# Shaping a minibinder for a Lactobacillaceae ribosomal protein domain

The target is a ribosomal protein eL8/eL30/eS12/Gadd45 domain-containing protein from Lactobacillaceae.

Target sequence: MINKINNKKQFLNFLGIAQGAGKIISGENTLIMKIKAHQIGFLIIAADAGQATSKKFHDKASSHKIPLNDQFTKKELSHAIGRNRIVMGLQDRGFVNHLIELNQNTKG

Its binding site combines hydrophobic side chains (F14, I17, F95, H98) with a stretch of mostly small residues from G16 to G22. Charged K23, R83 and D92 sit in neighboring loops.

The binder is a 92-residue minibinder that approaches mainly with helices 1 and 4.

Starting binder: MNFRRRFQDLIEFIEEKIEAAGGRRRRRLRRLLRRARRFRRRFKREAPREDYRDFFEGDPYEYIDLDDPELRRFHRSVRRAIEEIVEIALAI

Co-folded model of the target and the binder:
């Protein structure tokens, strides 16, 4: 319970750091283009994203075998990065690998 | 950009890694933590205006007025410092 809450805080905290380091890729058209180019290693979509957007990015993540987190609302994500975003991705392998590690810890 | 929040997040990230580490890794992470704190103090001092430190909460790419080269240089410097510290922390 406390470890689960701390793990979710760690994920959002690192996402804020990634934003500060200029590593977050946003924009649906940009993300789709980069997914097709195999340039996205991690996807995040708001738990409360609209059905069409949610389906589109879940389908893309599944077909391209991209790790995806959908555990946080738009409000939580926007608060963590300081911007209103429903979907985002990361390319940088160091940041991606750390997010994958953190993502596994938030599943418990 | 809210530099207080970004550096607070960065410092907490390093502190959590310190708690999980021992020996040489812990000493390296503590040196990195001191470096992060020095960057925070430097950037607070060098911010072009007080309102820039408190006003800029958003994505540097979209929020920064690209017509102000001093502000662009400052935000680039902050971004590079954060990236460098994270990369070092992840390699330790």
């Amino acid at each position: 319970m406390i470890n689960k809450i701390n793990n979710k805080k760690q994920f959002l905290n690192f996402l804020g750091i990634a934003q500060g380091a200029g590593k977050i890729i946003s924009g649906e058209n940009t993300l789709i283009m980069k997914i097709k180019a195999h340039q996205i290693g991690f996807l995040i979509i708001a738990a409360d994203a609209g059905q069409a957007t949610s389906k589109k990015f879940h389908d893309k993540a599944s077909s391209h075998k991209i790790p995806l987190n959908d555990q946080f609302t738009k409000k939580e994500l926007s608060h963590a990065i300081g911007r209103n975003r429903i979907v985002m991705g990361l390319q940088d392998r160091g940041f991606v690998n750390h997010l994958i590690e953190l993502n596994q810890n938030t599943k418990g | 950009m809210n530099f207080r929040r970004r550096f607070q997040d960065l410092i907490e990230f390093i502190e959590e890694k310190i708690e999980a580490a021992g020996g040489r890794r812990r000493r390296r992470l503590r040196r990195l933590l001191r470096r992060a704190r020095r960057f925070r103090r430097r950037f607070k001092r060098e911010a072009p205006r007080e309102d820039y430190r408190d006003f800029f909460e958003g994505d540097p790419y979209e929020y920064i007025d690209l017509d102000d080269p001093e502000l662009r240089r400052f935000h680039r410097s902050v971004r590079r410092a954060i990236e460098e510290i994270v990369e070092i922390a992840l390699a330790i």

Nothing here is measured in a lab: structures and outcomes alike are computed. Each step applies several swaps to the reference, the best design so far. Swaps always describe the binder, and target residues are marked as such.

## Helix 4 and the aromatic patch

What does D9R/E57Y/E62D/L90R do to the starting design? Computed binding goes down sharply, and the binder has no reliable placement. D9 lay against target N13 and I17, E62 formed a salt bridge with target R83, and L90 met target G94 and H98, while E57 made no lasting contact. Long, charged arginines may fit poorly at 9 and 90, where the partners are partly nonpolar.

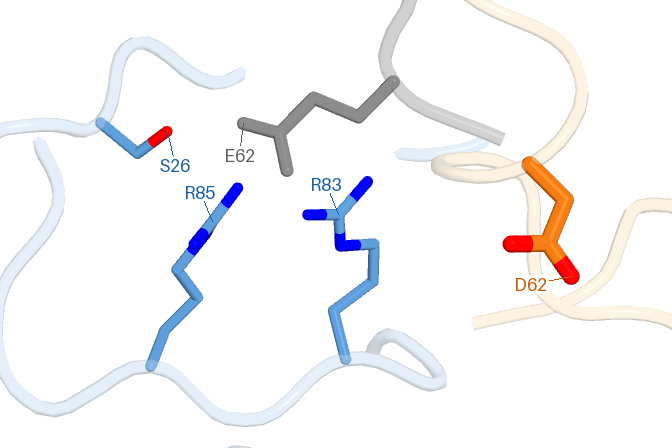
E62D overlaid on the earlier pose near target S26, R83 and R85, with the old side chain gray, the new one orange and target residues blue. In every panel, a dashed line is a polar contact in that particular model; a bond that most other predictions lack is treated as absent in the text.

How does Y61G/E62R/V86A fare? It outperforms the start in silico and becomes the reference. Position 61 stays off the target, and salt bridges from E62 to target R83 and E12 to target K9 disappear. In helix 4, A86 keeps target F95 but gives up F14. Meanwhile L90 gains both rings, and L10 reaches target I17. The smaller alanine may let L90 settle closer, though the swaps are not tested separately.

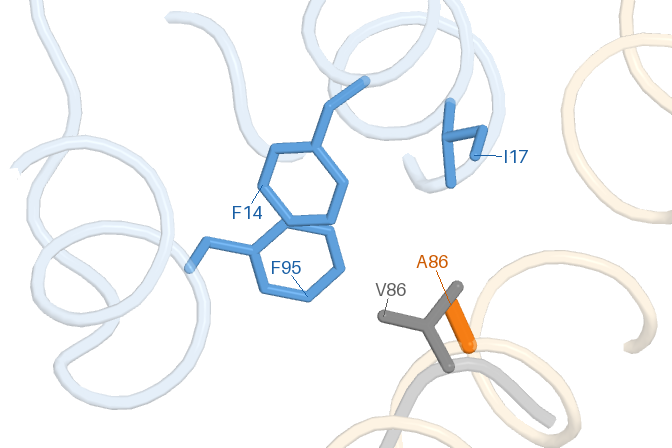
V86A beside target F14, I17 and F95.

What follows from E12Y/F13L/G58E/L90F? The modelled interface deteriorates badly, leaving the binder's position uncertain. E12 hydrogen-bonded to target N13, and G58 grazed target G82. Probably more important, F13 and L90 shared target F14 and H98, so shrinking one and enlarging the other could spoil a close hydrophobic fit.

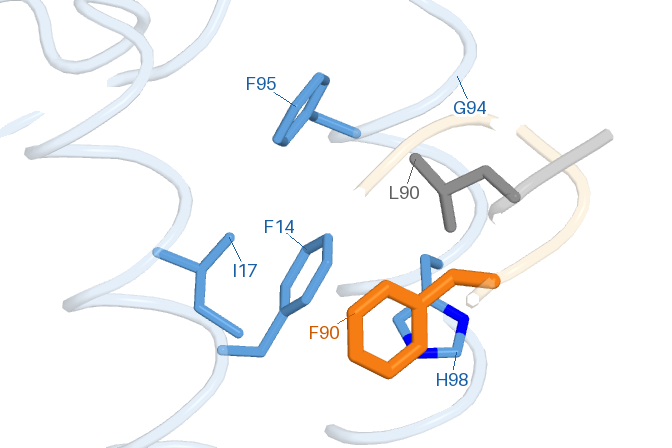
L90F among target F14, I17, G94, F95 and H98.

And E87A/L90E? The pair is computed to be strongly unfavorable, with no dependable binding mode. Alanine removes E87's salt bridge to target K23, though also a like charge near target D92. Glutamate at 90 would bring a charge against the target's aromatic rings, where shedding its water is likely to be costly.

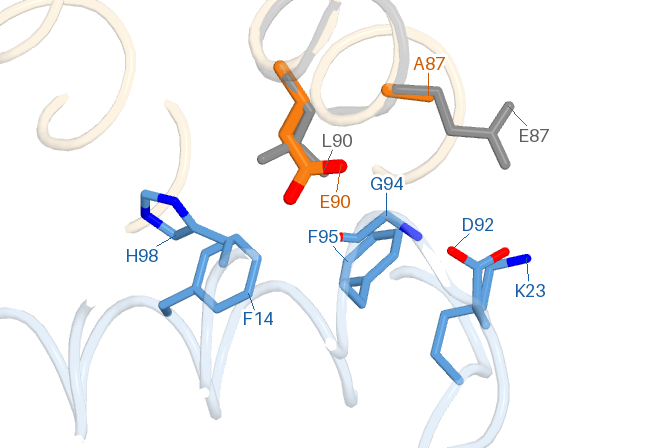
L90E/E87A overlaid on the earlier pose near target F14, K23, D92, F95 and H98.

What about D9H/L90I? Predicted affinity decreases greatly. H9 meets target N13 and I17 as aspartate did. I90 keeps target F14 and F95 but trades H98 for G94. Isoleucine branches nearer the backbone than leucine and may fit less well, but these modest contact changes hardly explain so large a fall.

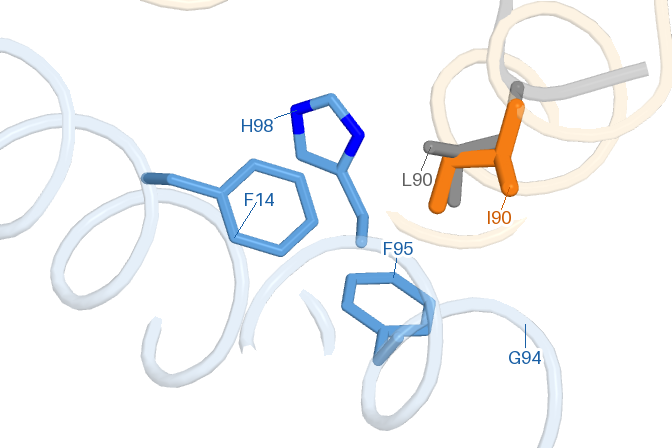
L90I beside target F14, G94, F95 and H98.

## Where helices 1 and 4 meet the target

What happens with D9L/I14L, both in helix 1? Computed binding goes up, and both swaps are carried forward. L9 keeps target N13 and I17 and adds G16, while position 14 stays off the target. R6 loses its side-on contact with target G16 and its hydrogen bond to the backbone of A80, and L10 eases away from target I17. Leucine plausibly suits this largely nonpolar spot better than aspartate, although L14 could contribute through the binder's fold.

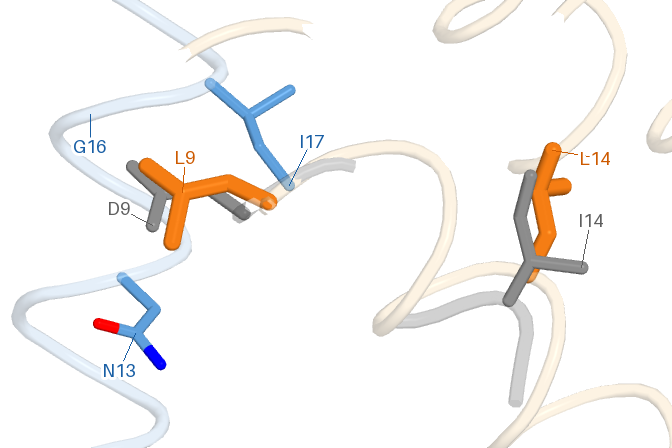
D9L/I14L with target N13, G16 and I17.

How does M1L/F13L/G58S/E87Y compare? It underperforms heavily in silico, and no trustworthy complex emerges. M1 rested on target A80, and G58 brushed target G82. The likelier costs are losing F13's ring, which spanned target F14, I17 and H98, and E87's charge, which paired with target K23.

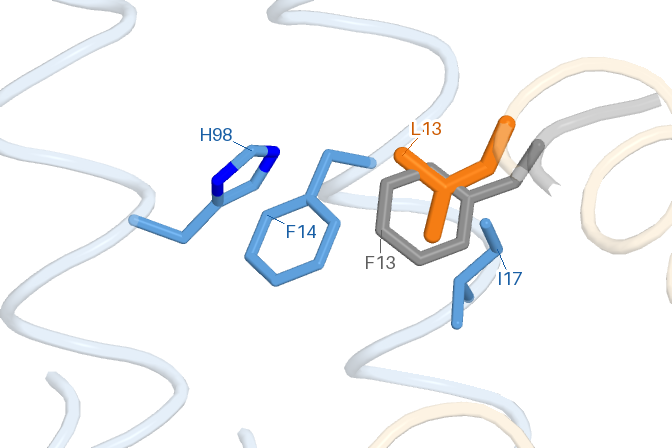
F13L beside target F14, I17 and H98.

Where does L10P/A86V/L90R lead? To a steep decrease in predicted affinity and an unresolved placement. L10 only skimmed target I17, but proline there could break helix 1. Valine restores bulk beside target F95, and arginine puts a charge where L90 nestled among target F14, G94, F95 and H98. Any of these could contribute.

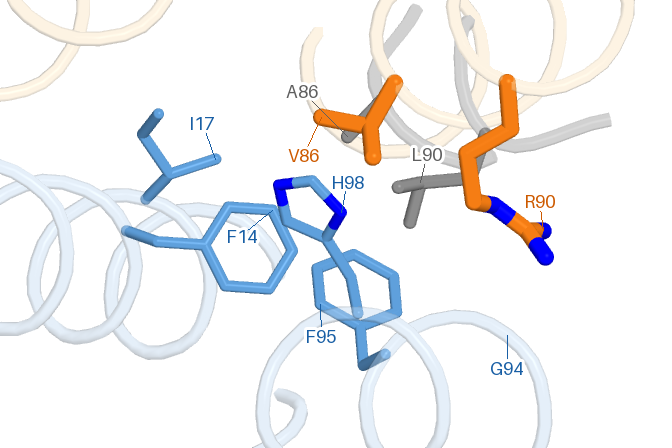
L90R/A86V near target F14, I17, G94, F95 and H98.

What comes of M1L/R6N/E87L/L90H? The set is computed to be very unfavorable, and the binder finds no convincing seat. Besides altering M1 next to target A80, it shortens R6, which hydrogen-bonded to the backbone of target G16 and I81. It also removes E87's pairing with target K23 and makes position 90 more polar, so several anchors probably weaken together.

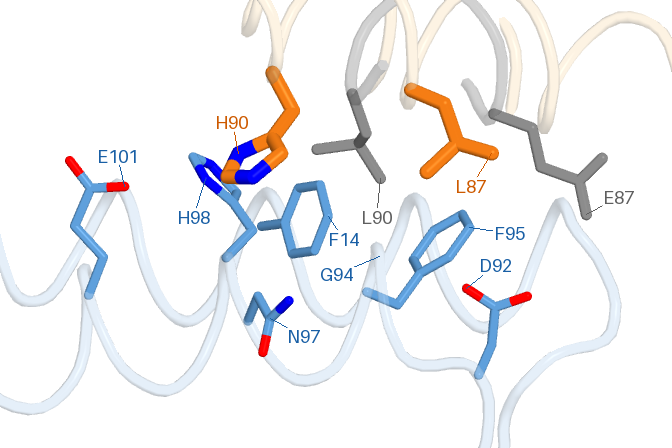
L90H/E87L near target F14, D92, G94, F95 and H98.

## The face of helix 1

What is the effect of R5M/F13M/E16D/D59L? The modelled interface deteriorates markedly, and the binder shifts. M13 retains only target H98, losing F14 and I17. Residues 16 and 59 lose faint contacts with target Q10 and G82, and R6, L9 and R79 slip from target G20, G16 and A21, respectively. New contacts, including M5 with target I5 and K9, apparently cannot compensate. Flexible methionine may be a poor substitute for a broad ring.

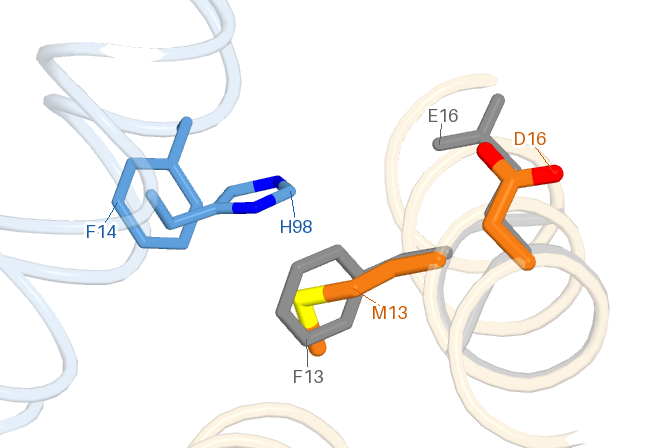
F13M/E16D near target F14 and H98, with the old binder overlaid on the new pose.

How about R5T/F13T/E16H/G58E? Computed binding goes far down, with no credible arrangement of the two chains. R5 had no lasting partner, and E16 and G58 only brushed target Q10 and G82. That leaves F13T as the natural suspect, since small, polar threonine could hardly cover target F14, I17 and H98.

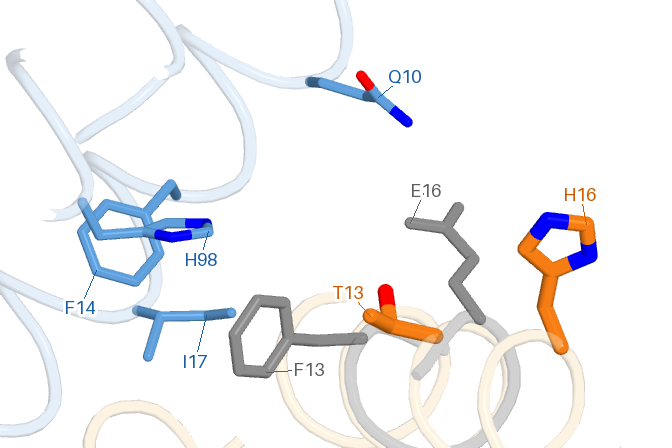
F13T/E16H overlaid on the earlier pose near target Q10, F14, I17 and H98.

What does R6N/I11F/E46I bring? It underperforms the reference in silico. R6 ran along target Q19 and G20 and hydrogen-bonded to the backbone of G16 and I81, whereas N6 merely grazes target G16 and G20. Asparagine seems too short to reach those carbonyls. Positions 11 and 46 stay off the target, though they could affect the fold.

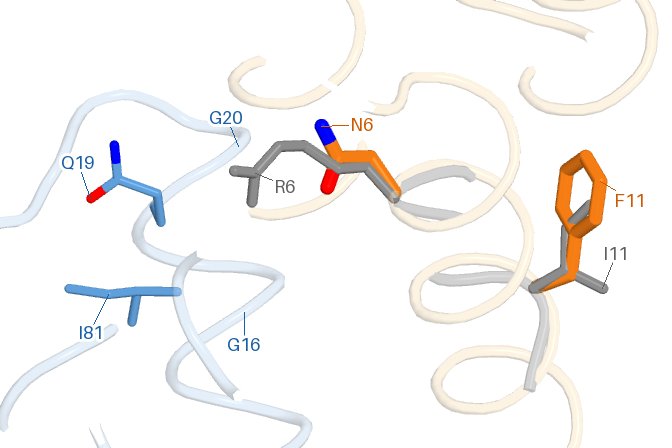
R6N/I11F with target G16, Q19, G20 and I81.

## Helix 4 beside target A21 and K23

What results from L9Y/R79Q/E83I/E87D? Predicted affinity decreases drastically, and the docking becomes uncertain. Tyrosine may be too large for L9's place against target N13, G16 and I17. In helix 4, glutamine shortens the side chain lying over target A21 and G22. E83 and E87 both paired with target K23, and now one loses its charge while the other has less reach.

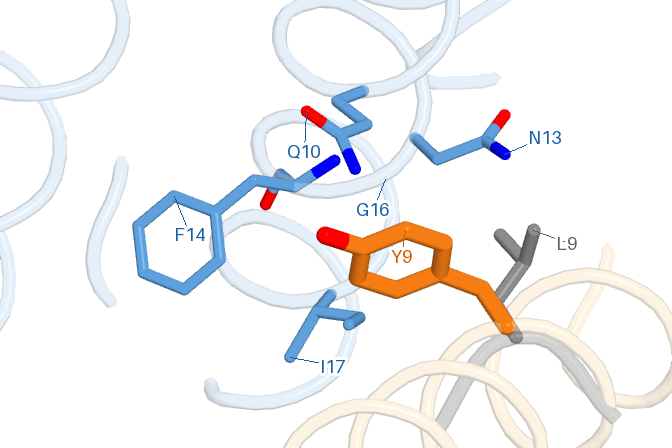
L9Y overlaid on the earlier pose near target Q10, N13, F14, G16 and I17.

And R79K/I82P/E83Q? The modelled interface deteriorates severely. K79 no longer holds target A21 and G22, and P82 lets go of target G20 and A21. Q83 gives up the salt bridge to target K23 and gains a hydrogen bond to the backbone of A21. A86 also loses target F95, which suggests that proline distorts helix 4 beyond its own position.

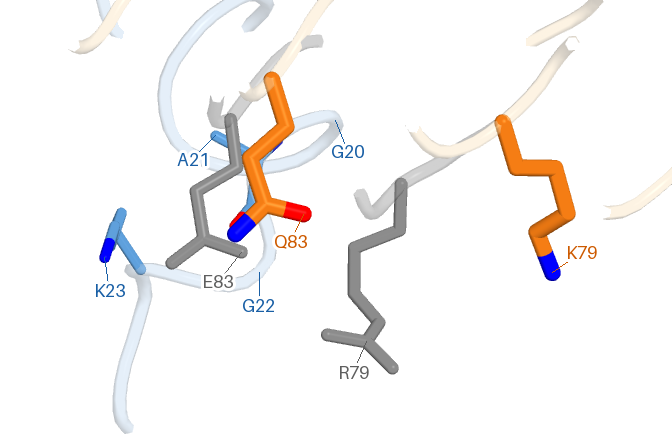
E83Q/R79K beside target G20, A21, G22 and K23.

How does E16K/E83S/A86I/L90N perform? Far below the reference in silico, with no well-defined complex. E16 had only a glancing contact with target Q10, and E83 met target A21 and K23. Isoleucine at 86 may crowd target F95, while asparagine at 90 offers a polar amide to rings that leucine used to cover.

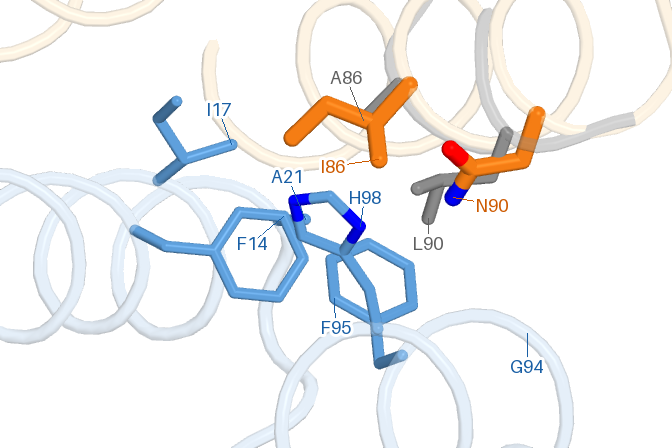
L90N/A86I overlaid on the earlier pose near target F14, A21, G94, F95 and H98.

What happens under E16T/R79L/E87P/L90A? Computed binding goes down a long way, and the binder cannot be placed with assurance. Beyond E16's light touch on target Q10, the swaps alter R79 over target A21 and G22, remove E87's bridge to target K23 and trim L90 to a methyl group. A proline in helix 4 and an underfilled aromatic patch are both plausible causes.

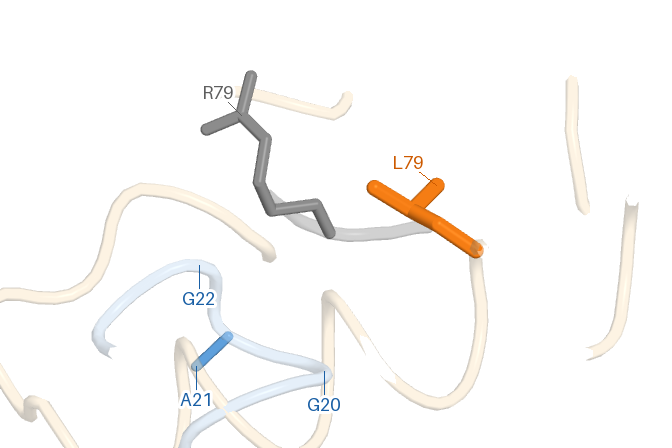
R79L overlaid on the earlier pose beside target G20, A21 and G22.

What about R25E/E50H/D67L/E83A? The combination is computed to be favorable and becomes the reference. A83 keeps target A21 but gives up K23, which still pairs with E87. Positions 25, 50 and 67 stay off the target, while the binder's loop residue F56 gains target R83. Helix-friendly alanine may suit this spot, or the distant swaps may reposition the loop, so no single swap earns the credit.

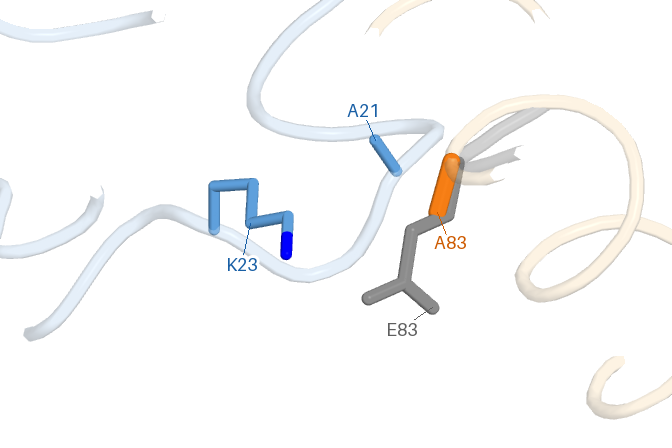
E83A beside target A21 and K23.

## Helix 1 and the loop after helix 2

How does R6N/L10W/F13Q/D59W fare? Predicted affinity decreases steeply, and no reliable pose remains. The swaps remove the arginine that hydrogen-bonded to the backbone of target A80 and I81, and the ring that covered target F14, I17 and H98. Tryptophan may also crowd target I17, which L10 just brushed. D59 had no lasting contact to lose.

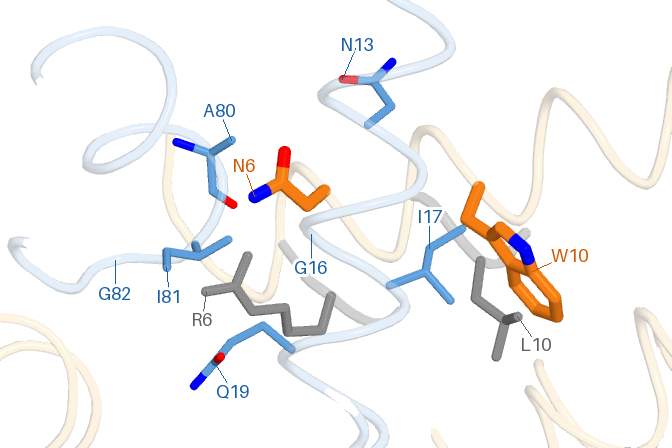
R6N/L10W overlaid on the earlier pose near target N13, G16, I17, A80 and I81.

What does M1R/R5K/E16D/F55E do? Computed binding stays about level, and the reference is kept. Positions 1, 16 and 55 lose faint contacts with target G20, Q10 and the G82–R83 pair, respectively, while K5 grazes target H79. F56 also loses target R83. These rim contacts appear to matter little.

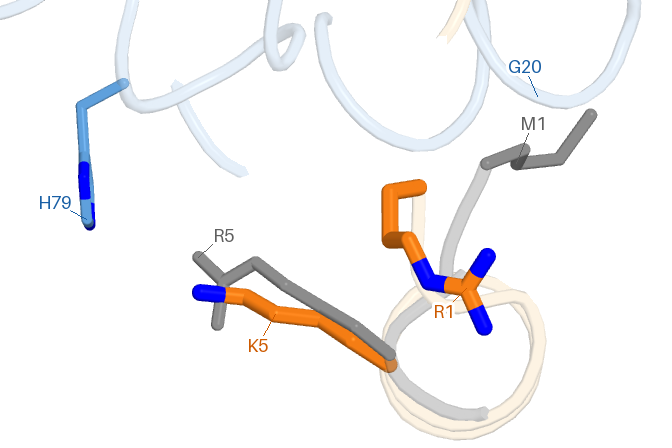
M1R/R5K near target G20 and H79.

## The whole interface

The best design carries Y61G/E62R/V86A, D9L/I14L and R25E/E50H/D67L/E83A. It far outperforms the start in silico, and its interface is modelled with confidence.

Final binder: MNFRRRFQLLIEFLEEKIEAAGGRERRRLRRLLRRARRFRRRFKREAPRHDYRDFFEGDPGRYIDLLDPELRRFHRSVRRAIAEIAEIALAI

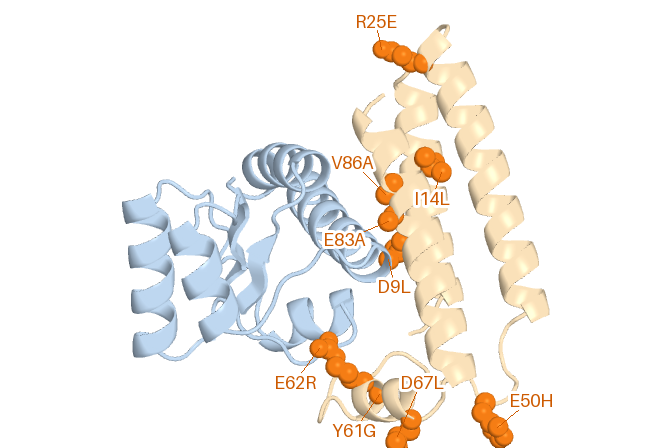
The final complex, with the target pale blue, the binder pale orange and side chains that differ from the start as orange spheres.

Because the swaps always come in groups, preferences at single positions are inferences. Above all, the predictions favor a closely fitted hydrophobic center: the binder's F13 against target F14, I17 and H98, and its L90 against target F14, G94, F95 and H98. Every variant replacing either is computed to bind far worse, even with another hydrophobic residue. Around this center, they favor leucine at 9 over target G16 and I17, small alanines at 83 and 86, and I82 against target G20 and A21.

At the edges, the predictions favor long side chains: R6 reaching the target backbone at A80 and I81, R79 lying over target A21 and G22, and E87 pairing with target K23. The binder's D54 and F56 add contacts around target G82, while the salt bridges from positions 12, 62 and 83 appear dispensable. The changes to avoid, by these predictions, are charged or polar residues in the hydrophobic center, extra bulk at 9 or 86, a shorter side chain at 6, and proline in either contacting helix.